# Substitutions in a minibinder against a death-on-curing family toxin

The target is a type II toxin-antitoxin system death-on-curing family toxin from unclassified Coraliomargarita, possibly a single domain of it.

Target sequence: MDEPLFLRVEDVEKLHTMSLQRFGGSEGLRDRNAFESAVHHPKNIFCYDQGDLFDMAAAYCVHIAQAQAFLDGNKRTGAASAIVFLDANGYPITGDSMRIHEALIAVATGEMDRAGVAALLRELTA

Starting minibinder: MTFKELEKKYRKIRKKAKKLGSTPEDRFKALEQLIDFVEAAMAVDEEEMEEELASIDLENDPPVALAVTLYALNKDLD

Here is the predicted structure of the unmutated complex.
């Protein structure tokens, strides 16, 4: 596959800032290295794993949420990054987006993993 | 910004993105425009967005689906 358009660190930071300014929460980044590692993970999937676009989108979603690098807004930022990534690469959400909300709660409780999120995103963009 | 203005903005962004070349500069320009759309979507009045959530047909209106999805997720997640 051709190289996807990946979000830059500053793109994800902008999504986070917009989210907190609108919906509240404490702004703050407590671990920049963890944040940048999470943002770069999808490109590593492209370069070194045999993952597809949806594995990469799930990586934005899951790894940003799990990195907990921000004081608040980690899940929101992860979800927004995944959705923007898919839309920018030609796969806009067409299904019931509230299932993404349920999936991220399941990831936080350990009931779902990244492969589960990728499968859901495939389904929501079909 | 109104929801109708958001829909128009998204359709314009997607139309431009389909016409852009494959150079890195063009692709990043399309991404920047999409992120600007997200900012506008997050600014839509809460009452207007809730009305759209109640009536949305996600399968037939992808611009509305993106805006509503991001708004709902941002409202309900930490």
């Amino acid at each position: 596959m051709d190289e996807p358009l990946f979000l830059r660190v500053e793109d994800v930071e902008k999504l986070h800032t917009m989210s907190l300014q609108r919906f509240g929460g404490s702004e703050g980044l407590r671990d920049r290295n963890a944040f940048e590692s999470a943002v770069h993970h999808p490109k590593n999937i492209f370069c070194y794993d045999q993952g597809d676009l949806f594995d990469m989108a799930a990586a934005y979603c899951v790894h940003i949420a799990q990195a907990q690098a921000f004081l608040d807004g980690n899940k929101r930022t992860g979800a927004a990054s995944a959705i923007v990534f898919l839309d920018a690469n030609g796969y806009p959400i067409t299904g019931d987006s509230m299932r993404i909300h349920e999936a991220l709660i399941a990831v936080a409780t350990g009931e779902m993993d990244r492969a589960g999120v990728a499968a859901l995103l495939r389904e929501l963009t079909a | 910004m109104t929801f109708k203005e958001l829909e128009k903005k998204y359709r314009k962004i997607r139309k431009k993105a389909k016409k852009l070349g494959s150079t890195p500069e063009d692709r990043f320009k399309a991404l920047e425009q999409l992120i600007d759309f997200v900012e506008a979507a997050m600014a839509v009045d809460e009452e207007e967005m809730e009305e759209e959530l109640a009536s949305i047909d996600l399968e037939n209106d992808p611009p509305v689906a993106l805006a509503v999805t991001l708004y709902a997720l941002n409202k309900d997640l930490d």

All structures and changes in binding described here were predicted by computation, and none was measured.

1. The first variant carried V44K, in a binder loop where the valine's backbone hydrogen-bonded to the target's R22. It came out behind the starting design in the prediction. The lysine kept that bond, but elsewhere the binder's F28 lost the target's L5, and its D78 lost a backbone bond to the target's R76. A positive charge near R22 may have been unwelcome, though no direct contact showed this.

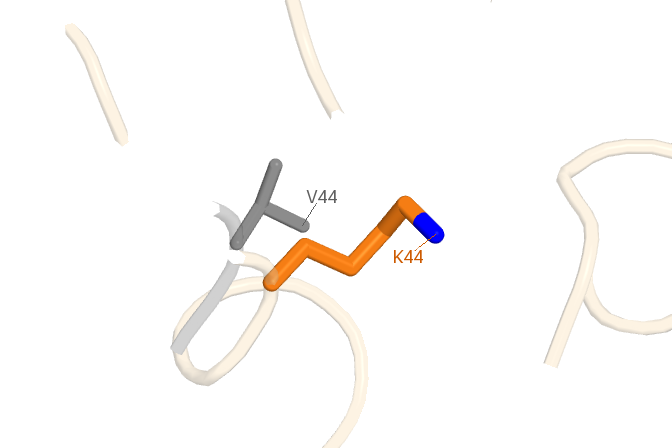
V44K, with no target residue near enough to draw; close-ups show the old side chain in gray, the new one in orange and target residues in blue. Throughout, dashed lines are the polar contacts of just the one model drawn; the description keeps to bonds found in a majority of the models.

2. M42L, E59Q and L73F were made together. In helix 2, M42 lay against the target's M18 and F23, with a backbone bond to R22. The loop residue E59 grazed the target's T94, and L73 in helix 4 rested on its I100 and H101. The prediction put this variant level with the start. Positions 42 and 59 kept their contacts, while the phenylalanine also reached the target's A79, I83 and S97. Covering more surface brought no net gain, and the starting design remained the current lead.

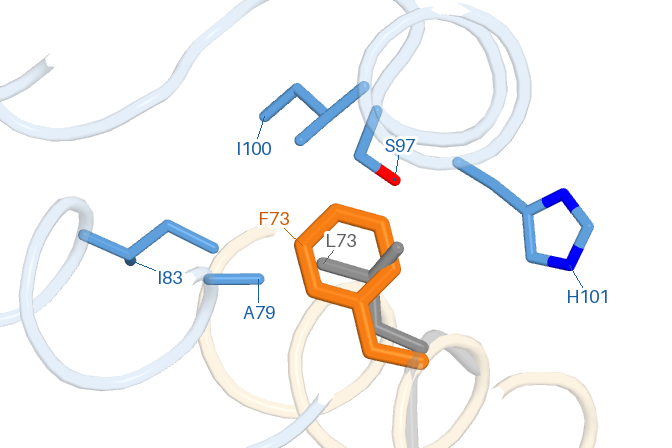
L73F with the target's A79, I83, S97, I100 and H101.

3. Next came R14K, E39L and E59S. The binder's R14, in helix 1, formed a salt bridge with the target's D87 and a hydrogen bond to its backbone. E39 in helix 2 leaned on the target's M18, and E59 skimmed T94. Again the result was a predicted tie, leaving the lead unchanged. All of these contacts survived, plausibly because lysine preserves the positive charge and leucine suits a methionine neighbor.

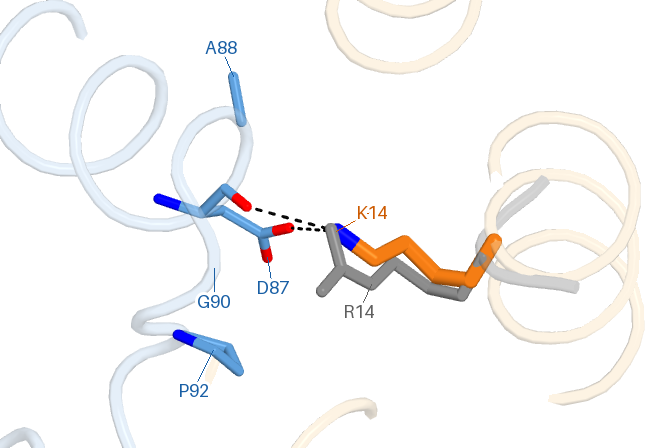
R14K with the target's D87, A88, G90 and P92.

4. This variant combined E32V, E39D and D76P. The helix 2 glutamates had a salt bridge to the target's R8 (E32) and contact with its M18 (E39), while the loop residue D76 brushed its M98 and H101. It came out far behind in the prediction, and no reliable bound arrangement emerged. Valine cannot form a salt bridge, aspartate has a shorter reach than glutamate, and proline restricts the backbone. Any of these could have contributed.

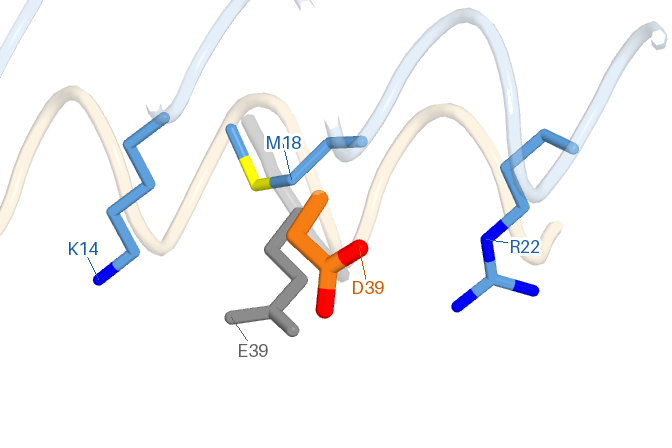
E39D with the target's K14, M18 and R22.

5. A65S changed a loop residue just before helix 4, where the alanine had only glancing contact with the target's I93. The variant came out far ahead in the prediction and became the current lead. The serine itself made no consistent contact with the target. However, the binder's nearby P62 now met the target's G95, and V64 settled against P92 and T94, while the binder's E32 lost its salt bridge to R8 and its F28 and L31 left L5. Serine can hydrogen-bond to nearby backbone near the start of a helix, so it may have helped by shaping the loop.

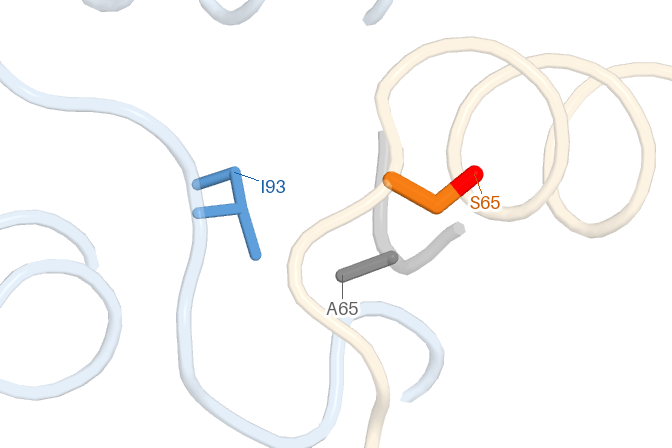
A65S with the target's I93.

6. R14K was then tried alone. In the current lead, the arginine had its salt bridge and hydrogen bond to the target's D87 and also lay against P92. This time the variant fell behind in the prediction. Lysine kept the D87 interactions but not the P92 contact, and the binder's V64 lost P92 as well. Arginine's broad, flat tip may have supported the loop contacts that arrived with S65, which would fit the tie in variant 3, before they existed.

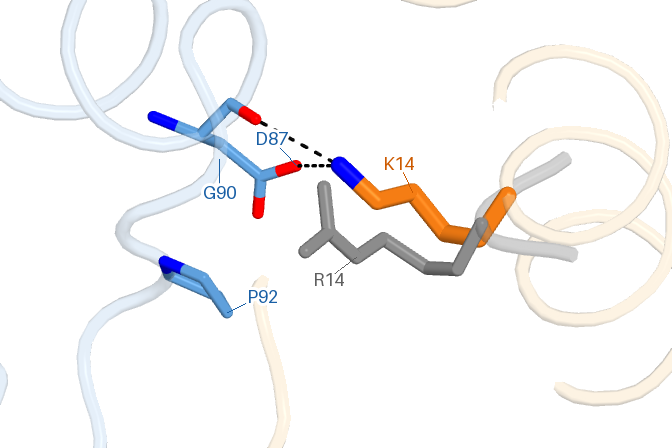
R14K with the target's D87, G90 and P92.

7. A72I, L73V and D78N altered the binder's C-terminal end. In helix 4, A72 scarcely reached the target's M98, and L73 sat against I83, S97 and I100. The terminal D78 made backbone-to-backbone bonds with the target's K75 and R76. The prediction placed this variant ahead, and it took over as the current lead with S65 retained. I72 now pressed against the target's S97 and M98, V73 fitted against A79, I83 and I100, and N78 preserved the backbone bonds. The binder's K75 also gained a backbone bond to the target's H101. Better shared nonpolar packing is a plausible explanation, but no substitution could be credited individually.

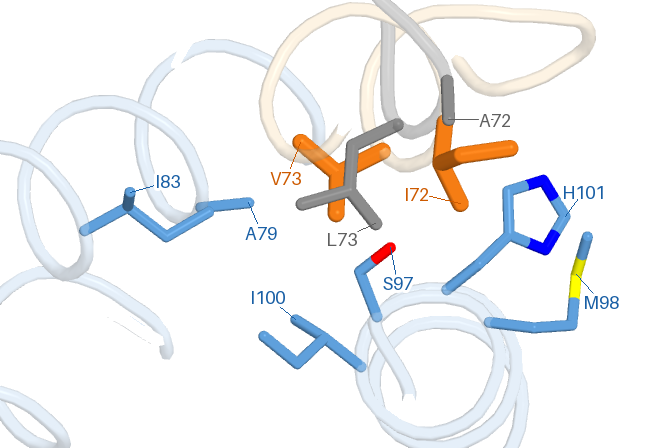
L73V and A72I with the target's A79, I83, S97, M98, I100 and H101.

8. L66I swapped one isomer for another in helix 4, where the leucine lightly touched the target's I83 and D87. It came out far behind the current lead in the prediction. Yet the isoleucine made fuller contact with both and added the target's V84, so the contacts did not explain the drop. Isoleucine branches close to the backbone, which may have strained the helix or its fit within the binder.

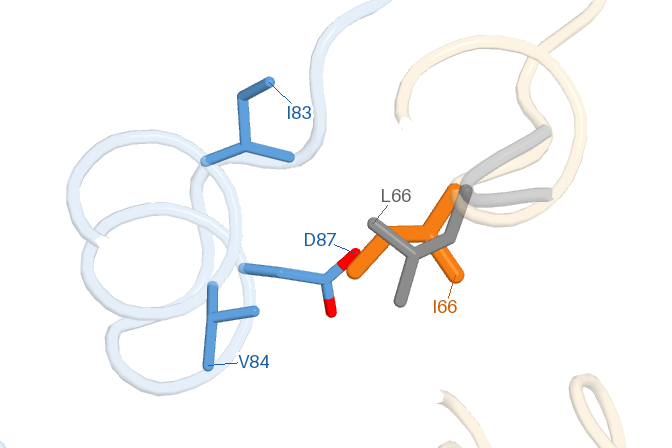
L66I with the target's I83, V84 and D87.

9. R14K and E59S returned, this time with L77D. In the current lead, R14 only grazed the target's P92, and E59 its D96. L77, in the binder's tail, nestled among the target's K75, R76, H101, L104 and I105, with a backbone bond to R76. The combination finished behind in the prediction. The new lysine bonded to the target's D87, the serine had no lasting contact, and the aspartate formed salt bridges with the target's K75 and R76 but gave up H101, L104 and I105. The binder's P62 and V64 also lost their contacts. The new charge pairs, costly to strip of water, apparently did not make up for the lost packing.

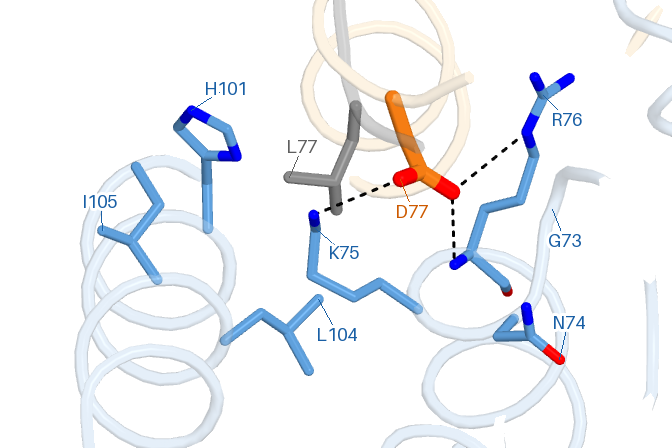
L77D with the target's G73, N74, K75, R76, H101, L104 and I105.

10. V68L enlarged a helix 4 residue that had no regular contact with the target. The variant came out even with the current lead in the prediction and was not kept. Leucine did not engage the target either, suggesting that this position had little to do with the interface.

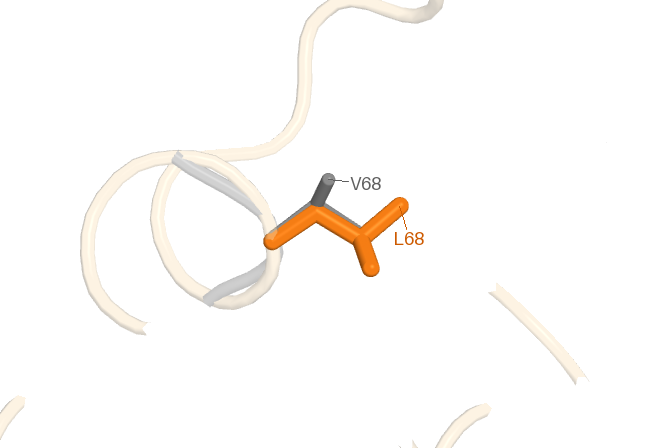
V68L, with no target residue near enough to draw.

11. V44K was repeated on the current lead, where the valine still bonded through its backbone to the target's R22. The prediction left it far behind. As in variant 1, the bond survived, and this time the binder's V64 lost the target's P92. Repulsion from R22 or a change in the loop's preferred shape would fit both results, but the contacts established neither.

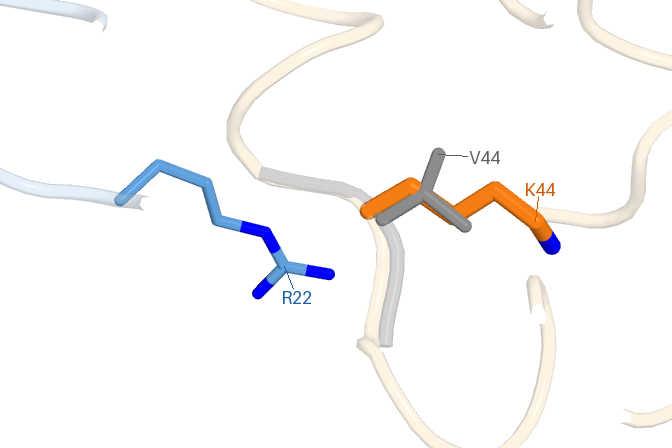
V44K with the target's R22.

12. F28K replaced a helix 2 phenylalanine that rested on the target's R8. In the prediction it came out neither ahead nor behind, so the lead stayed. The lysine left R8 and only brushed the target's L5, implying that the ring's contact had been worth little.

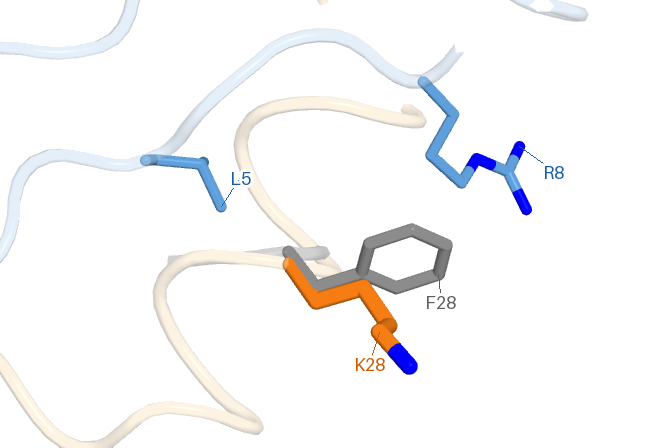
F28K with the target's L5 and R8.

13. L77H changed only the tail leucine, which lay among the target's K75, R76, H101, L104 and I105. This variant drew level in the prediction and was not carried forward. Histidine stayed against R76, H101 and L104, held the backbone bond to R76 and added a hydrogen bond to H101. It lost the target's K75 and I105, and the binder's N78 lost its backbone bonds. The ring's packing and new bond may have roughly offset those losses.

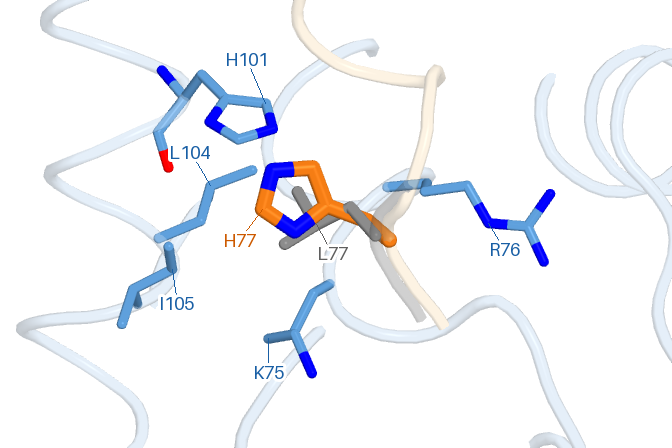
L77H with the target's K75, R76, H101, L104 and I105.

14. L66M, D76N and L77D came together. L66 skimmed the target's I83 and D87, D76 skimmed its H101, and L77 occupied the patch formed by K75, R76, H101, L104 and I105. The variant trailed the current lead in the prediction. M66 and N76 made firmer contact with the same partners, while D77 hydrogen-bonded to H101 but no longer packed against R76 or I105. As in variant 9, which shared L77D, the binder's P62 and V64 came away from the target. That repeat cast suspicion on the aspartate, although it was never tested alone.

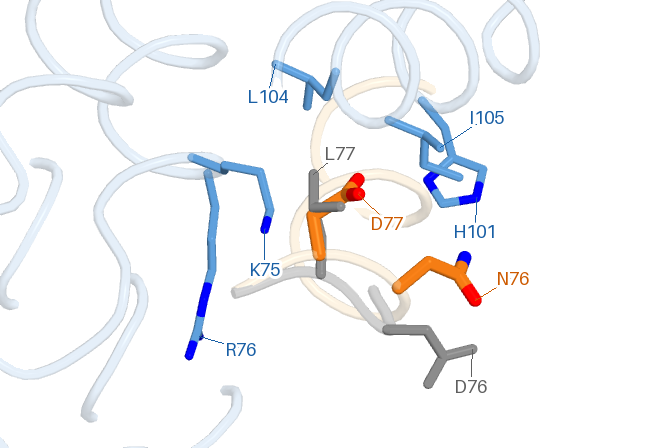
L77D and D76N with the target's K75, R76, H101, L104 and I105.

15. This variant carried L58R, V73R and L77M. The loop residue L58 brushed the target's D96 and S97, V73 sat against its A79, I83 and I100, and L77 filled the patch beside L104 and I105. It landed far behind in the prediction. R58 found no stable partner, R73 merely grazed the target's F23, and M77 lost L104 and I105. The P62 and V64 contacts disappeared too. A long, charged arginine in the nonpolar site that had accepted leucine, phenylalanine and valine was a likely cause, though the other changes may have added to it.

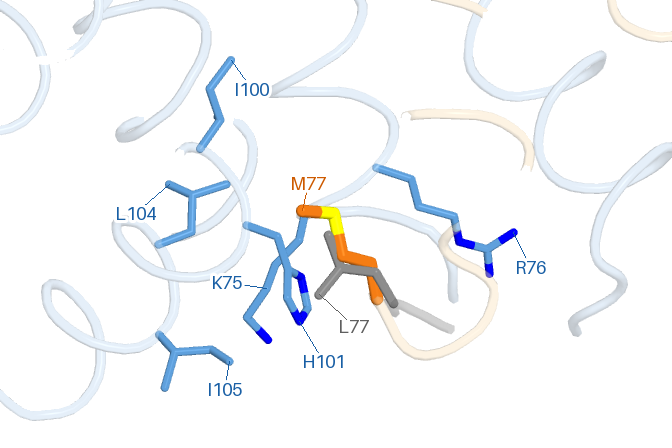
L77M with the target's K75, R76, I100, H101, L104 and I105.

16. Y10S, E39G and D45E were combined. Y10 in helix 1 lay against the target's D87 and hydrogen-bonded to it, E39 leaned on M18, and the loop residue D45 just reached R22. The prediction had this variant far behind the current lead. Serine lost hold of D87, glycine hardly met M18, and E45 remained at the fringe of R22. Removing the tyrosine's reach and placing a flexible glycine in helix 2 could both have hurt.

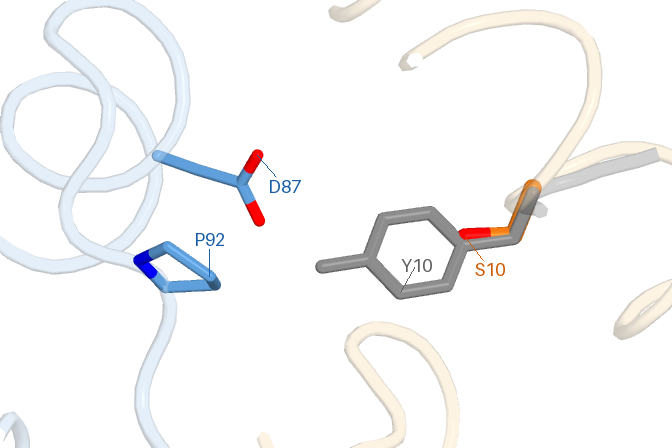
Y10S with the target's D87 and P92.

17. F28M revisited the helix 2 phenylalanine lying on the target's R8. It came out level in the prediction and was not kept. Methionine made no persistent target contact, while the binder's R27 gained a hydrogen bond to the backbone of the target's P4. Together with F28K, this suggested that position 28 did not need an aromatic ring.

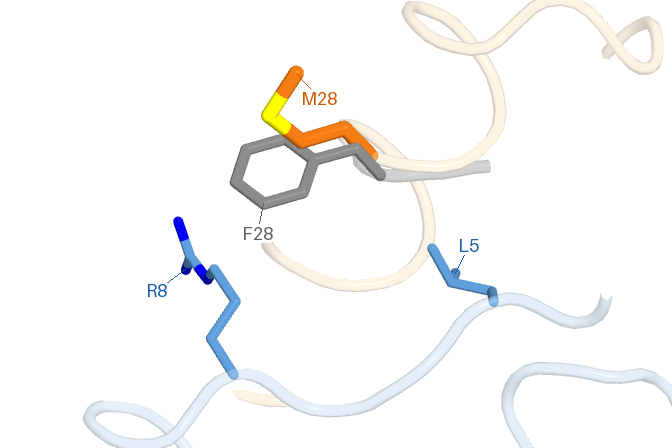
F28M with the target's L5 and R8.

The best design overall was variant 7, carrying A65S, A72I, L73V and D78N. It came out far ahead of the start in the prediction, with a confidently modelled interface.

Final sequence: MTFKELEKKYRKIRKKAKKLGSTPEDRFKALEQLIDFVEAAMAVDEEEMEEELASIDLENDPPVSLAVTLYIVNKDLN

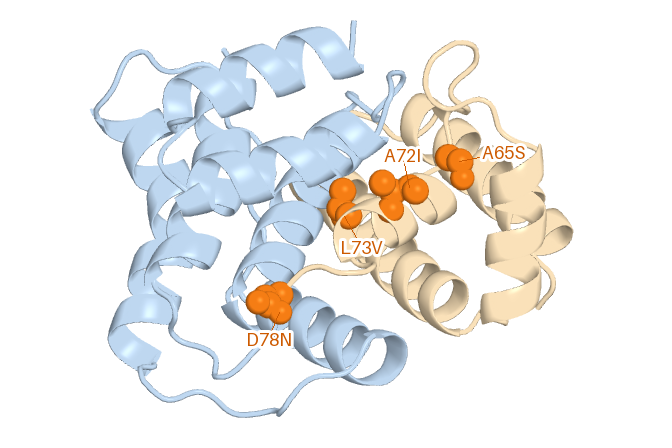
The final complex, with the target in pale blue, the binder in pale orange and side chains that differ from the start as orange spheres.

For this target, the predictions favored a largely nonpolar face on binder helix 4. L70 and V73 covered the target's A79, A80, I83 and I100, I72 met S97 and M98, and Y71 met F23. In the tail, leucine or histidine at 77 suited the patch around the target's H101 and L104. Serine at 65 gave the clearest gain, probably by helping P62 and V64 lie along the target's P92 to G95 loop.

Helix 2 added nonpolar contacts from L31, L34, I35, V38 and M42, running from the target's L5 to its F23, although of these only M42 was varied. Hydrogen bonds completed the modelled interface: the binder's Y10 to the target's D87, its N74 to S19, and its backbone to R22, K75 and R76. Positions 28 and 68 tolerated the replacements tried.

The predictions argued against lysine at 44, isoleucine at 66 and, once S65 was present, lysine at 14. With less certainty, since they appeared only in combinations, they also disfavored arginine at 73, aspartate at 77, serine at 10, and glycine or aspartate at 39. Extra contacts or salt bridges were not enough on their own to improve predicted binding.